# Reshaping a minibinder against a Kiloniella Hpt domain

A phenylalanine offers its aromatic ring from a helix of our target, an Hpt domain-containing protein from Kiloniella. It belongs to a site that mixes nonpolar side chains with charged ones, and an 80-residue minibinder is modelled against it.

The target sequence: MWPKVAEVSCPTLKGEHRTISQAIEQDLSSRSNEFPIRDDCVIQALSDEVGADMIPFLVERFRCDLQMHLDGVVGAVNDTDGEQLERESHTLKSVSGTFGAVRLQQLMTEINECCRRDEVKKALELAGNVKTIGQLTMKAYLKD

The starting binder: MSEAFRRFVRIAEKRPFKEASKLTPQLMTNRLNGTAPEAEADFPPDEREASRLFSELTLLEIVEATKTLKRIEKARKAAQ

Co-folded model of the target and the binder:
Amino acid sequence: MWPKVAEVSCPTLKGEHRTISQAIEQDLSSRSNEFPIRDDCVIQALSDEVGADMIPFLVERFRCDLQMHLDGVVGAVNDTDGEQLERESHTLKSVSGTFGAVRLQQLMTEINECCRRDEVKKALELAGNVKTIGQLTMKAYLKD
Amino acid sequence: MSEAFRRFVRIAEKRPFKEASKLTPQLMTNRLNGTAPEAEADFPPDEREASRLFSELTLLEIVEATKTLKRIEKARKAAQ
Repeated sequence: MWPKVAEVSCPTLKGEHRTISQAIEQDLSSRSNEFPIRDDCVIQALSDEVGADMIPFLVERFRCDLQMHLDGVVGAVNDTDGEQLERESHTLKSVSGTFGAVRLQQLMTEINECCRRDEVKKALELAGNVKTIGQLTMKAYLKD
Repeated sequence: MSEAFRRFVRIAEKRPFKEASKLTPQLMTNRLNGTAPEAEADFPPDEREASRLFSELTLLEIVEATKTLKRIEKARKAAQ
């Protein structure tokens, strides 16, 4: 099913076996593809608690903080910084869950668990999906 | 919860929720919309402090503060 998401998100996956093999390997290493990008039931529950008129403000702030923490994850990967990766993935797991970004939440949960087990190589492999899932998440929370 | 969170809520809860939601730095800046610094200084000291404290809150603390203020507003109206 990663190829199905990749077909929607990235048409270039029609390329050679190399591209397909990479997508399959990433798909087998993470369960995040089992979740939608956005769960509107979670957002509705938040709206019920804080008031519907607050949602545009909170979602705008969520997008800003999301970008900042995603940049932090990319930086941690570039620097092979397991401690920063653990901190950023923990934060992203929490805020994603609160706003219903359940696919990003699952990916960050898996990364964070690997960091806590001191399995930094595995965490870095999972983090290879962060840019794609992060961009899809950012798009899902744009104002129409 | 952080000390900034508790202090922010303590200032903000003294007002109707509609007024408290205007204490954020973004909304205060939007109200001034290109105003000179003296326009910001015209806000009451506790509103300036609340705005400063809000900037120290994490996103999750902002969500929790909003829930808390809505809860207080609801309780206040029920007591009237």

Every structure and outcome here is a computed prediction, and none has been checked by experiment.

That ring is target Phe57, which initially meets Phe54 on the binder's helix 4. Binder helix 5 supplies the other main contacts, through Leu59, Leu60, Val63, Thr66, Lys67 and Lys70. Each variant is made from, and compared with, the working design, meaning the best binder so far.

## L60T/K67Y

Q: Is L60T/K67Y predicted to bind more strongly than the working design?

A: No, far more weakly. Binder Leu60 normally rests against target Ser94, Val95 and Thr98, while Lys67 forms a salt bridge with target Glu49. Threonine offers less nonpolar surface and tyrosine has no positive charge. Either could explain why the variant has no reliable bound position.

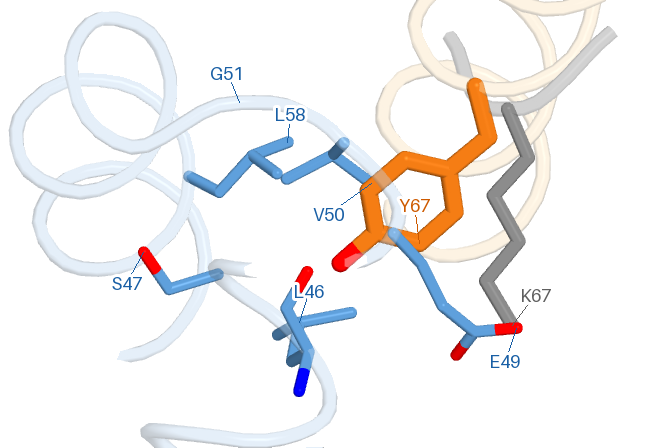
K67Y overlaid on the earlier pose, with the old side chain gray, the new one orange, and target residues including Glu49 and Val50 blue. In every panel, a dashed line is a polar contact in that particular model; the text goes by what most predictions agree on, which may be fewer bonds.

## L57V

Q: Would L57V be expected to weaken binding or strengthen it?

A: Weaken it, most likely. Binder Leu57, in a loop, only grazes target Arg61, and the shorter valine makes no lasting contact. Target Phe57 also trades binder Phe54 for Pro25, so the cost may come from a shift in the surrounding fit.

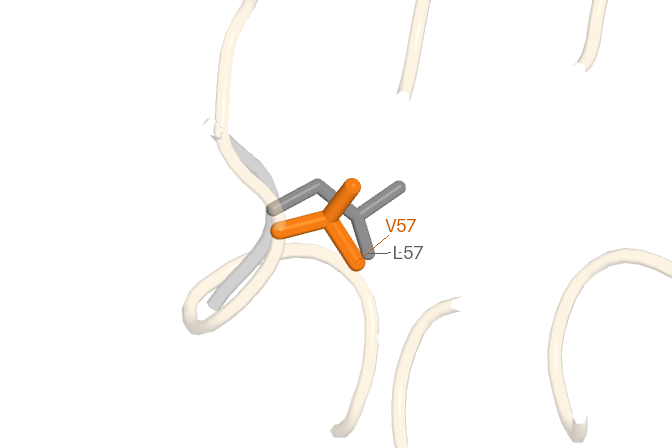
L57V, with no target residue near enough to draw.

## L59W/K67H

Q: Relative to the working design, is L59W/K67H modelled as tighter or looser?

A: Looser. Binder Leu59 nestles against target Arg61, Phe62 and Phe99. Tryptophan instead meets target Val95, Thr98 and Phe99 and hydrogen-bonds to Asp65, while binder Leu60 and Val63 lose some packing, perhaps through crowding. Binder His67 replaces the salt bridge to target Glu49 with a hydrogen bond, so either change could be responsible.

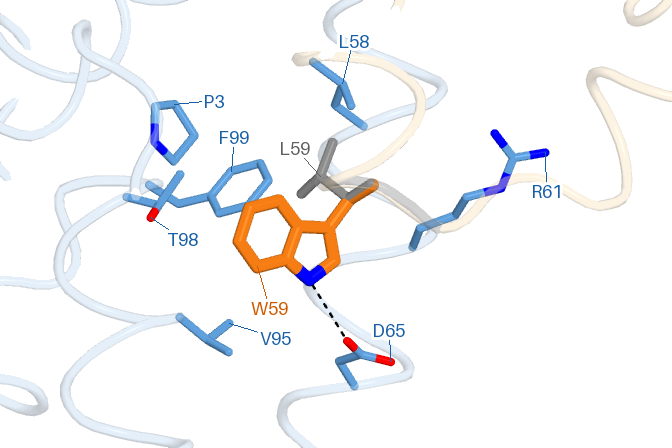
L59W near target Asp65, Val95, Thr98 and Phe99, with the old binder overlaid on the new pose.

## L57W

Q: True or false: L57W weakens predicted binding.

A: True. The binder's loop residue goes from brushing target Arg61 to making a backbone hydrogen bond with it, which does not explain the loss. Both a smaller and a larger side chain fare worse than leucine here.

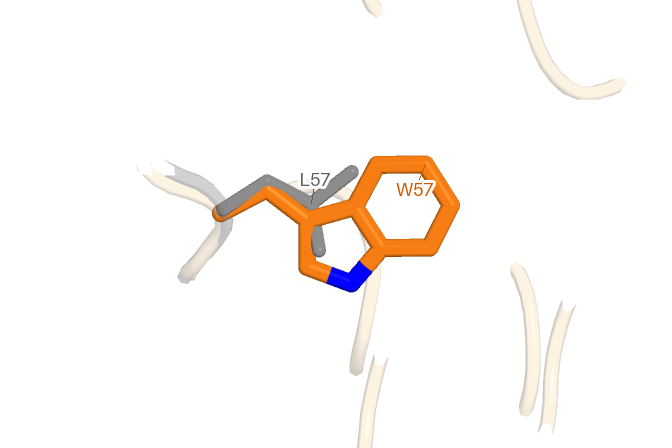
L57W, with no target residue within drawing range.

## L57V/K67D

Q: Would L57V/K67D be a stronger or weaker candidate for binding?

A: Far weaker, by prediction, with no convincing placement on the target. L57V alone costs less, which implicates K67D. Aspartate puts a negative charge where binder Lys67 paired with target Glu49, plausibly turning attraction into repulsion.

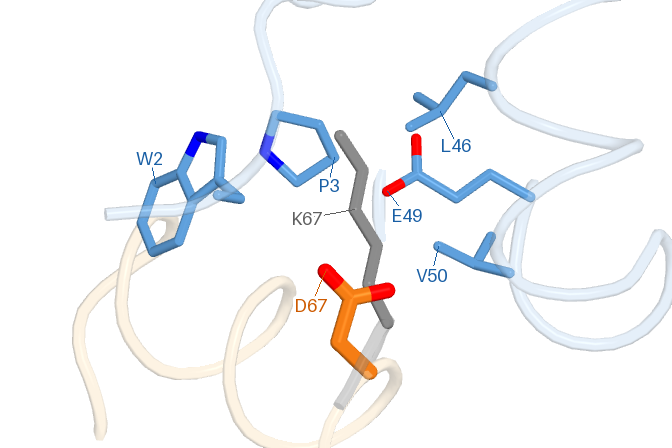
K67D with target Leu46, Glu49 and Val50.

## R48K/R52K

Q: Is R48K/R52K a stronger binder in the model?

A: No, about equivalent. Both changes preserve positive charge on binder helix 4, and neither position holds a steady contact with the target before or after. The starting binder remains the working design.

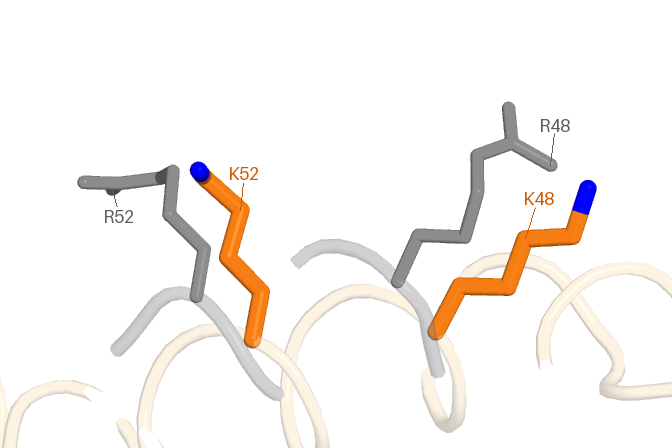
R48K and R52K, with no target residue close enough to show.

## L60H/V63Q

Q: Would L60H/V63Q bind more weakly or more strongly?

A: Much more weakly, the model suggests, and its position is uncertain. Binder Val63 normally sits against target Leu58, Thr98 and Phe99, beside the patch covered by binder Leu60. Both replacements are polar, and burying such groups without good hydrogen-bond partners is probably costly.

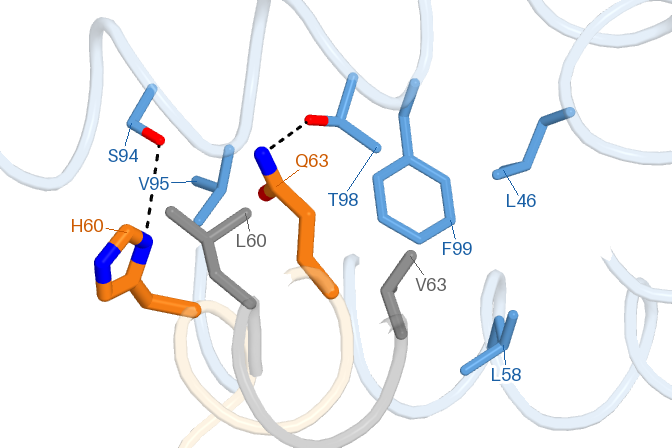
L60H and V63Q with target Leu58, Val95, Thr98 and Phe99.

## L59D/K67N

Q: Is the predicted binding of L59D/K67N tighter or looser?

A: Far looser, and no dependable complex emerges. Aspartate brings a charge to where binder Leu59 touched the rings of target Phe62 and Phe99. Neutral asparagine cannot keep the salt bridge to target Glu49. Both changes may contribute.

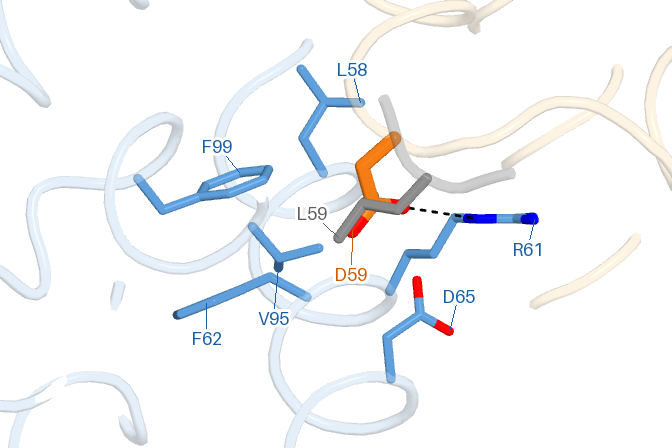
L59D with target Arg61, Phe62, Asp65 and Phe99.

## F54D/L59Y

Q: True or false: F54D/L59Y lowers the expected affinity.

A: True, by a wide margin. Aspartate removes the binder ring that lay against target Phe57, and tyrosine may be too bulky for leucine's place beside target Phe62 and Phe99. Without a trustworthy bound structure, both explanations are tentative.

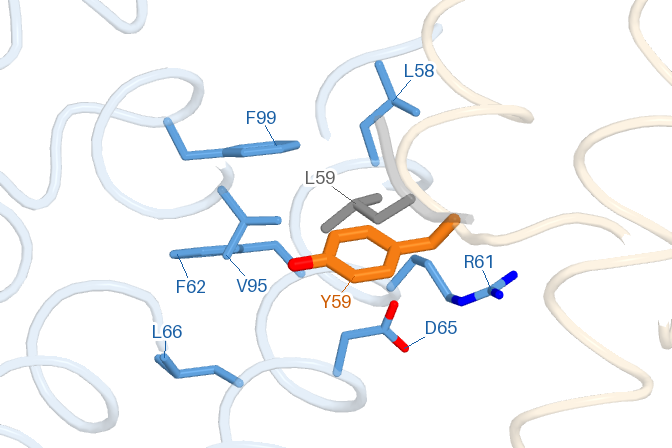
L59Y overlaid on the earlier pose, near target Arg61, Phe62 and Phe99.

## I62L

Q: Would I62L make a stronger or weaker candidate?

A: Neither; its predicted binding is about the same. On binder helix 5, Ile62 skims target Phe57, Leu58 and Arg61. The equally sized leucine settles against target Leu58, and binder Pro25 picks up target Phe57. These contacts bring no clear benefit, and the change is not kept.

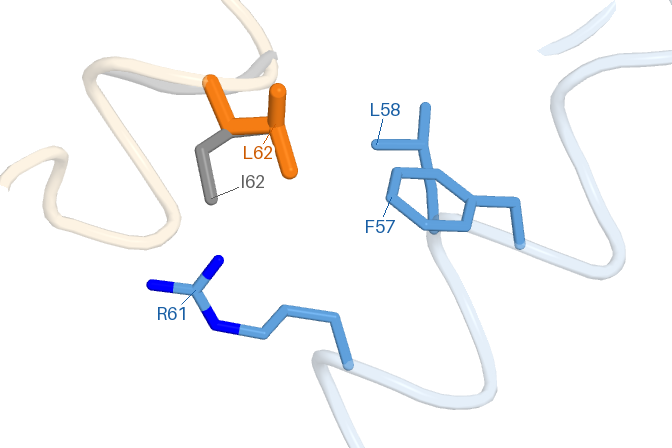
I62L with target Phe57, Leu58 and Arg61.

## F54A/L59W

Q: Is F54A/L59W computed to bind more strongly than the working design?

A: No, far more weakly, and it cannot be placed with confidence. Alanine lacks the ring that met target Phe57, while tryptophan may crowd the site by target Phe99. Every replacement of binder Leu59 so far accompanies a loss, though always alongside a second change.

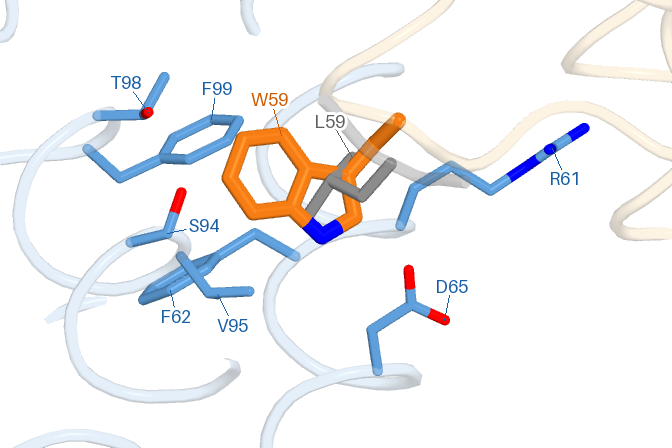
L59W with target Arg61, Phe62, Val95 and Phe99.

## L60Y/V63Y

Q: Would L60Y/V63Y weaken or strengthen binding?

A: The prediction is much weaker binding, with no well-defined complex. Binder Leu60 and Val63 fit against the target helix carrying Thr98 and Phe99. Two large, hydroxyl-tipped rings probably cannot match that compact, nonpolar packing.

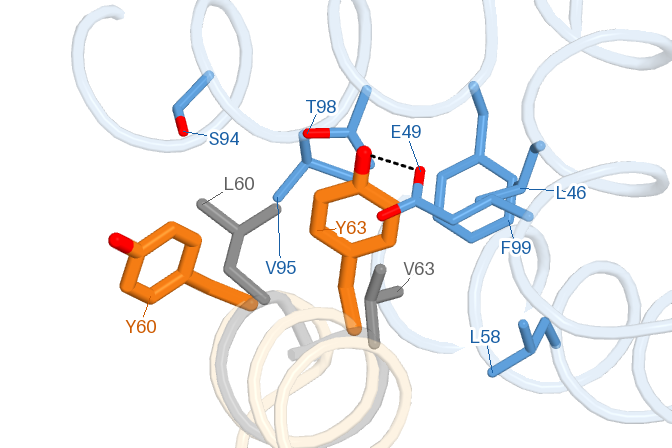
L60Y and V63Y with target Leu58, Ser94, Thr98 and Phe99.

## E13S/M28I

Q: Relative to the working design, is E13S/M28I a tighter or looser binder?

A: Tighter, in the model. On binder helix 2, Met28 makes no stable contact, whereas Ile28 lies against target Phe57. Nearby, binder Pro25 also gains target Phe57, and binder Leu32 reaches target Glu60. Binder Phe54 and Val63 lose target Phe57 and Leu58, respectively.

Position 13, on binder helix 1, has no steady contact either way. Bringing helix 2 against the aromatic ring is a plausible explanation, but neither change is tested alone. Both enter the working design.

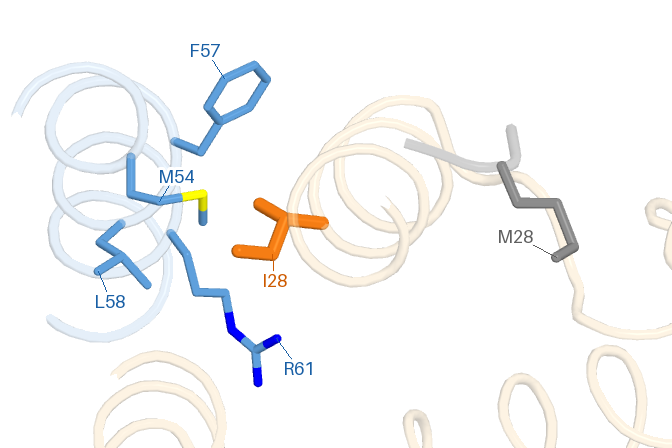
M28I near target Met54, Phe57 and Arg61, with the old binder overlaid on the new pose.

## P25L

Q: True or false: P25L makes for a weaker predicted binder.

A: False, it becomes stronger. Binder Pro25 already touches target Met54 and Phe57, and leucine keeps both partners. Its longer side chain may cover them better, and it generally suits a helix better than proline.

Elsewhere, binder Val63 trades target Thr98 for Leu58, and binder Lys70 gains a hydrogen bond to the backbone of target Asp48. Binder Leu59 loses target Val95, and binder Arg71 loses a salt bridge to target Glu49. P25L is carried forward.

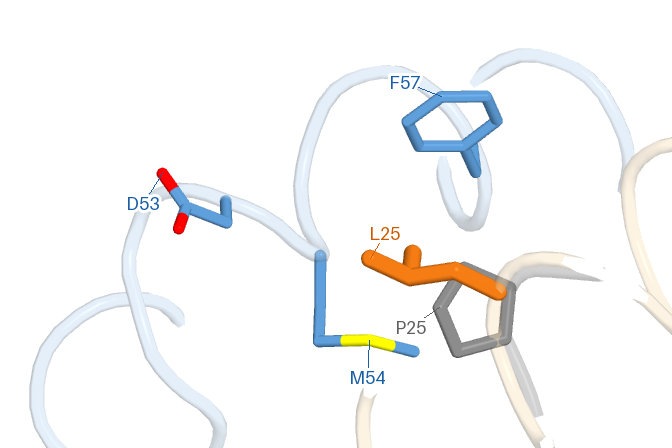
P25L with target Asp53, Met54 and Phe57.

## I62L/K70Y

Q: Would I62L/K70Y be a stronger or weaker candidate for binding?

A: Weaker, it seems from the model. Binder Leu62 again meets target Leu58. Binder Tyr70 lies across target Glu49, Val50 and Gly51 but gives up lysine's hydrogen bond to the Asp48 backbone. Since I62L alone is neutral in the starting binder, K70Y is the likelier cause.

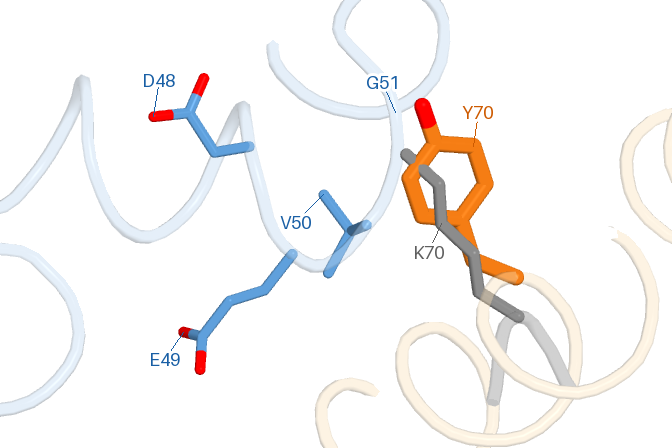
K70Y with target Asp48, Glu49, Val50 and Gly51.

## L32R

Q: Is L32R expected to bind more strongly than the working design?

A: No, more weakly. On binder helix 2, Leu32 rests against target Glu60. Arginine keeps that contact, adds a salt bridge to it and touches target Phe57, so the contacts alone do not explain the result. Perhaps the new charge pair fails to repay the cost of shedding water.

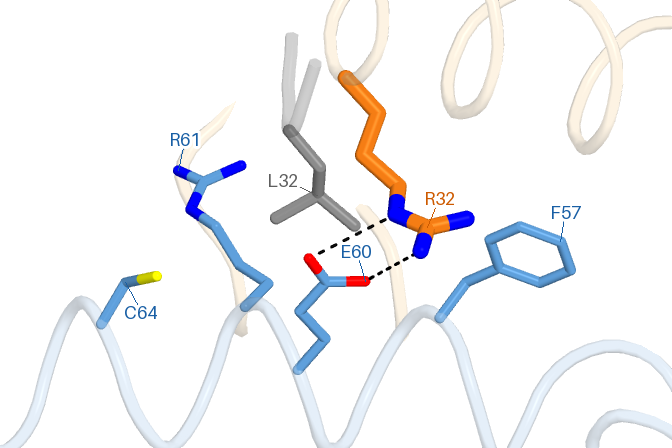
L32R with target Phe57, Glu60 and Arg61.

## L25P/K70R

Q: Would L25P/K70R have weaker or stronger predicted binding?

A: Weaker, most likely. Restoring the binder's proline loses position 25's contacts with target Met54 and Phe57. Binder Leu32 also leaves target Glu60, while binder Phe54 returns to target Phe57. Binder Arg70 touches target Glu49 and Val50, bonding to the backbone of Glu49 instead of Asp48. Undoing P25L probably hurts; arginine's own effect is unresolved.

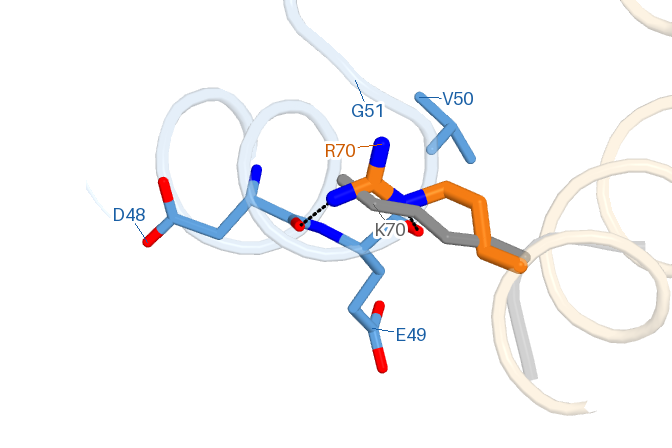
K70R with target Asp48, Glu49 and Val50.

## A41K/T66I

Q: Compared with the working design, is A41K/T66I tighter or looser?

A: Tighter, by prediction. On binder helix 5, Thr66 touches target Val50 and Met54. Isoleucine keeps both and adds target Leu58, plausibly because hydrocarbon suits this greasy patch better than a hydroxyl. Binder Thr24 also gains target Met54, and binder Lys70 adds a hydrogen bond to the backbone of target Glu49.

Binder position 41, in a loop, makes no lasting contact before or after, although an indirect contribution remains possible. Both changes are kept.

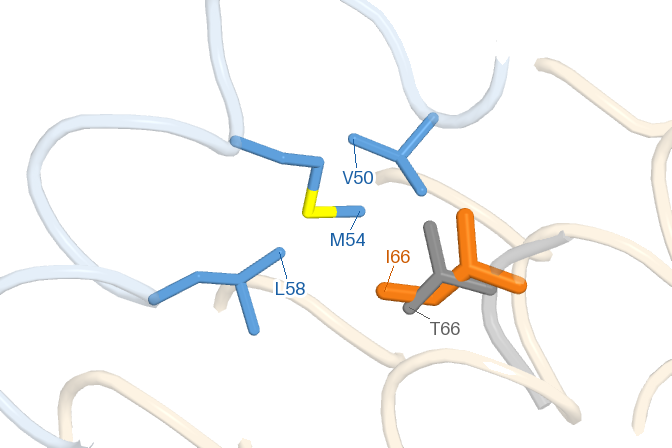
T66I with target Val50, Met54 and Leu58.

## E13S/P25L/M28I/A41K/T66I

The best design overall combines these changes. It has a confidently modelled interface and is predicted to bind far better than the start.

Its sequence: MSEAFRRFVRIASKRPFKEASKLTLQLITNRLNGTAPEAEKDFPPDEREASRLFSELTLLEIVEAIKTLKRIEKARKAAQ

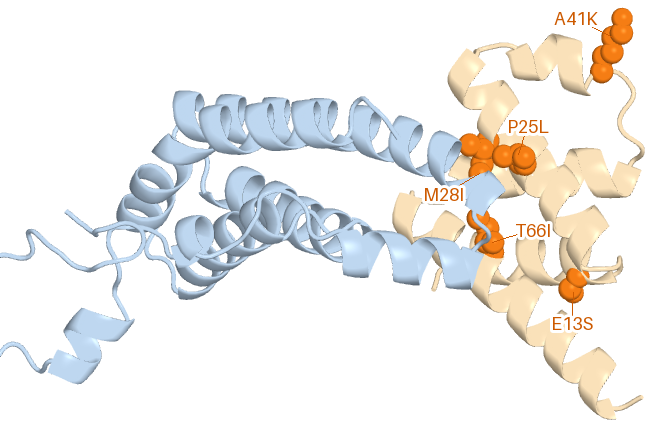
The whole final complex, with the target pale blue, the binder pale orange, and side chains that differ from the start as orange spheres.

## What this target wants from a binder

The predictions favor compact, nonpolar side chains along binder helix 5. Leu59 meets target Arg61, Phe62, Asp65 and Phe99, while Leu60 covers target Ser94, Val95 and Thr98. Binder Val63 fits against target Leu58 and Phe99, and binder Ile66 spans target Val50, Met54 and Leu58.

They also favor a second, largely nonpolar face on binder helix 2. There, Leu25, Ile28 and Leu32 gather around target Phe57, with Thr24 and Leu25 against target Met54. At the acidic edge, lysines suit the model: binder Lys67 pairs with target Glu49, and binder Lys70 bonds to the backbone of target Asp48 and Glu49.

The predictions argue against aromatic or polar replacements at binder positions 59, 60 and 63, and against losing the positive charge at 67 or 70, although that evidence comes from paired changes. Single changes support keeping binder Leu57 over valine or tryptophan, and Leu32 over arginine, even though arginine offers an extra salt bridge.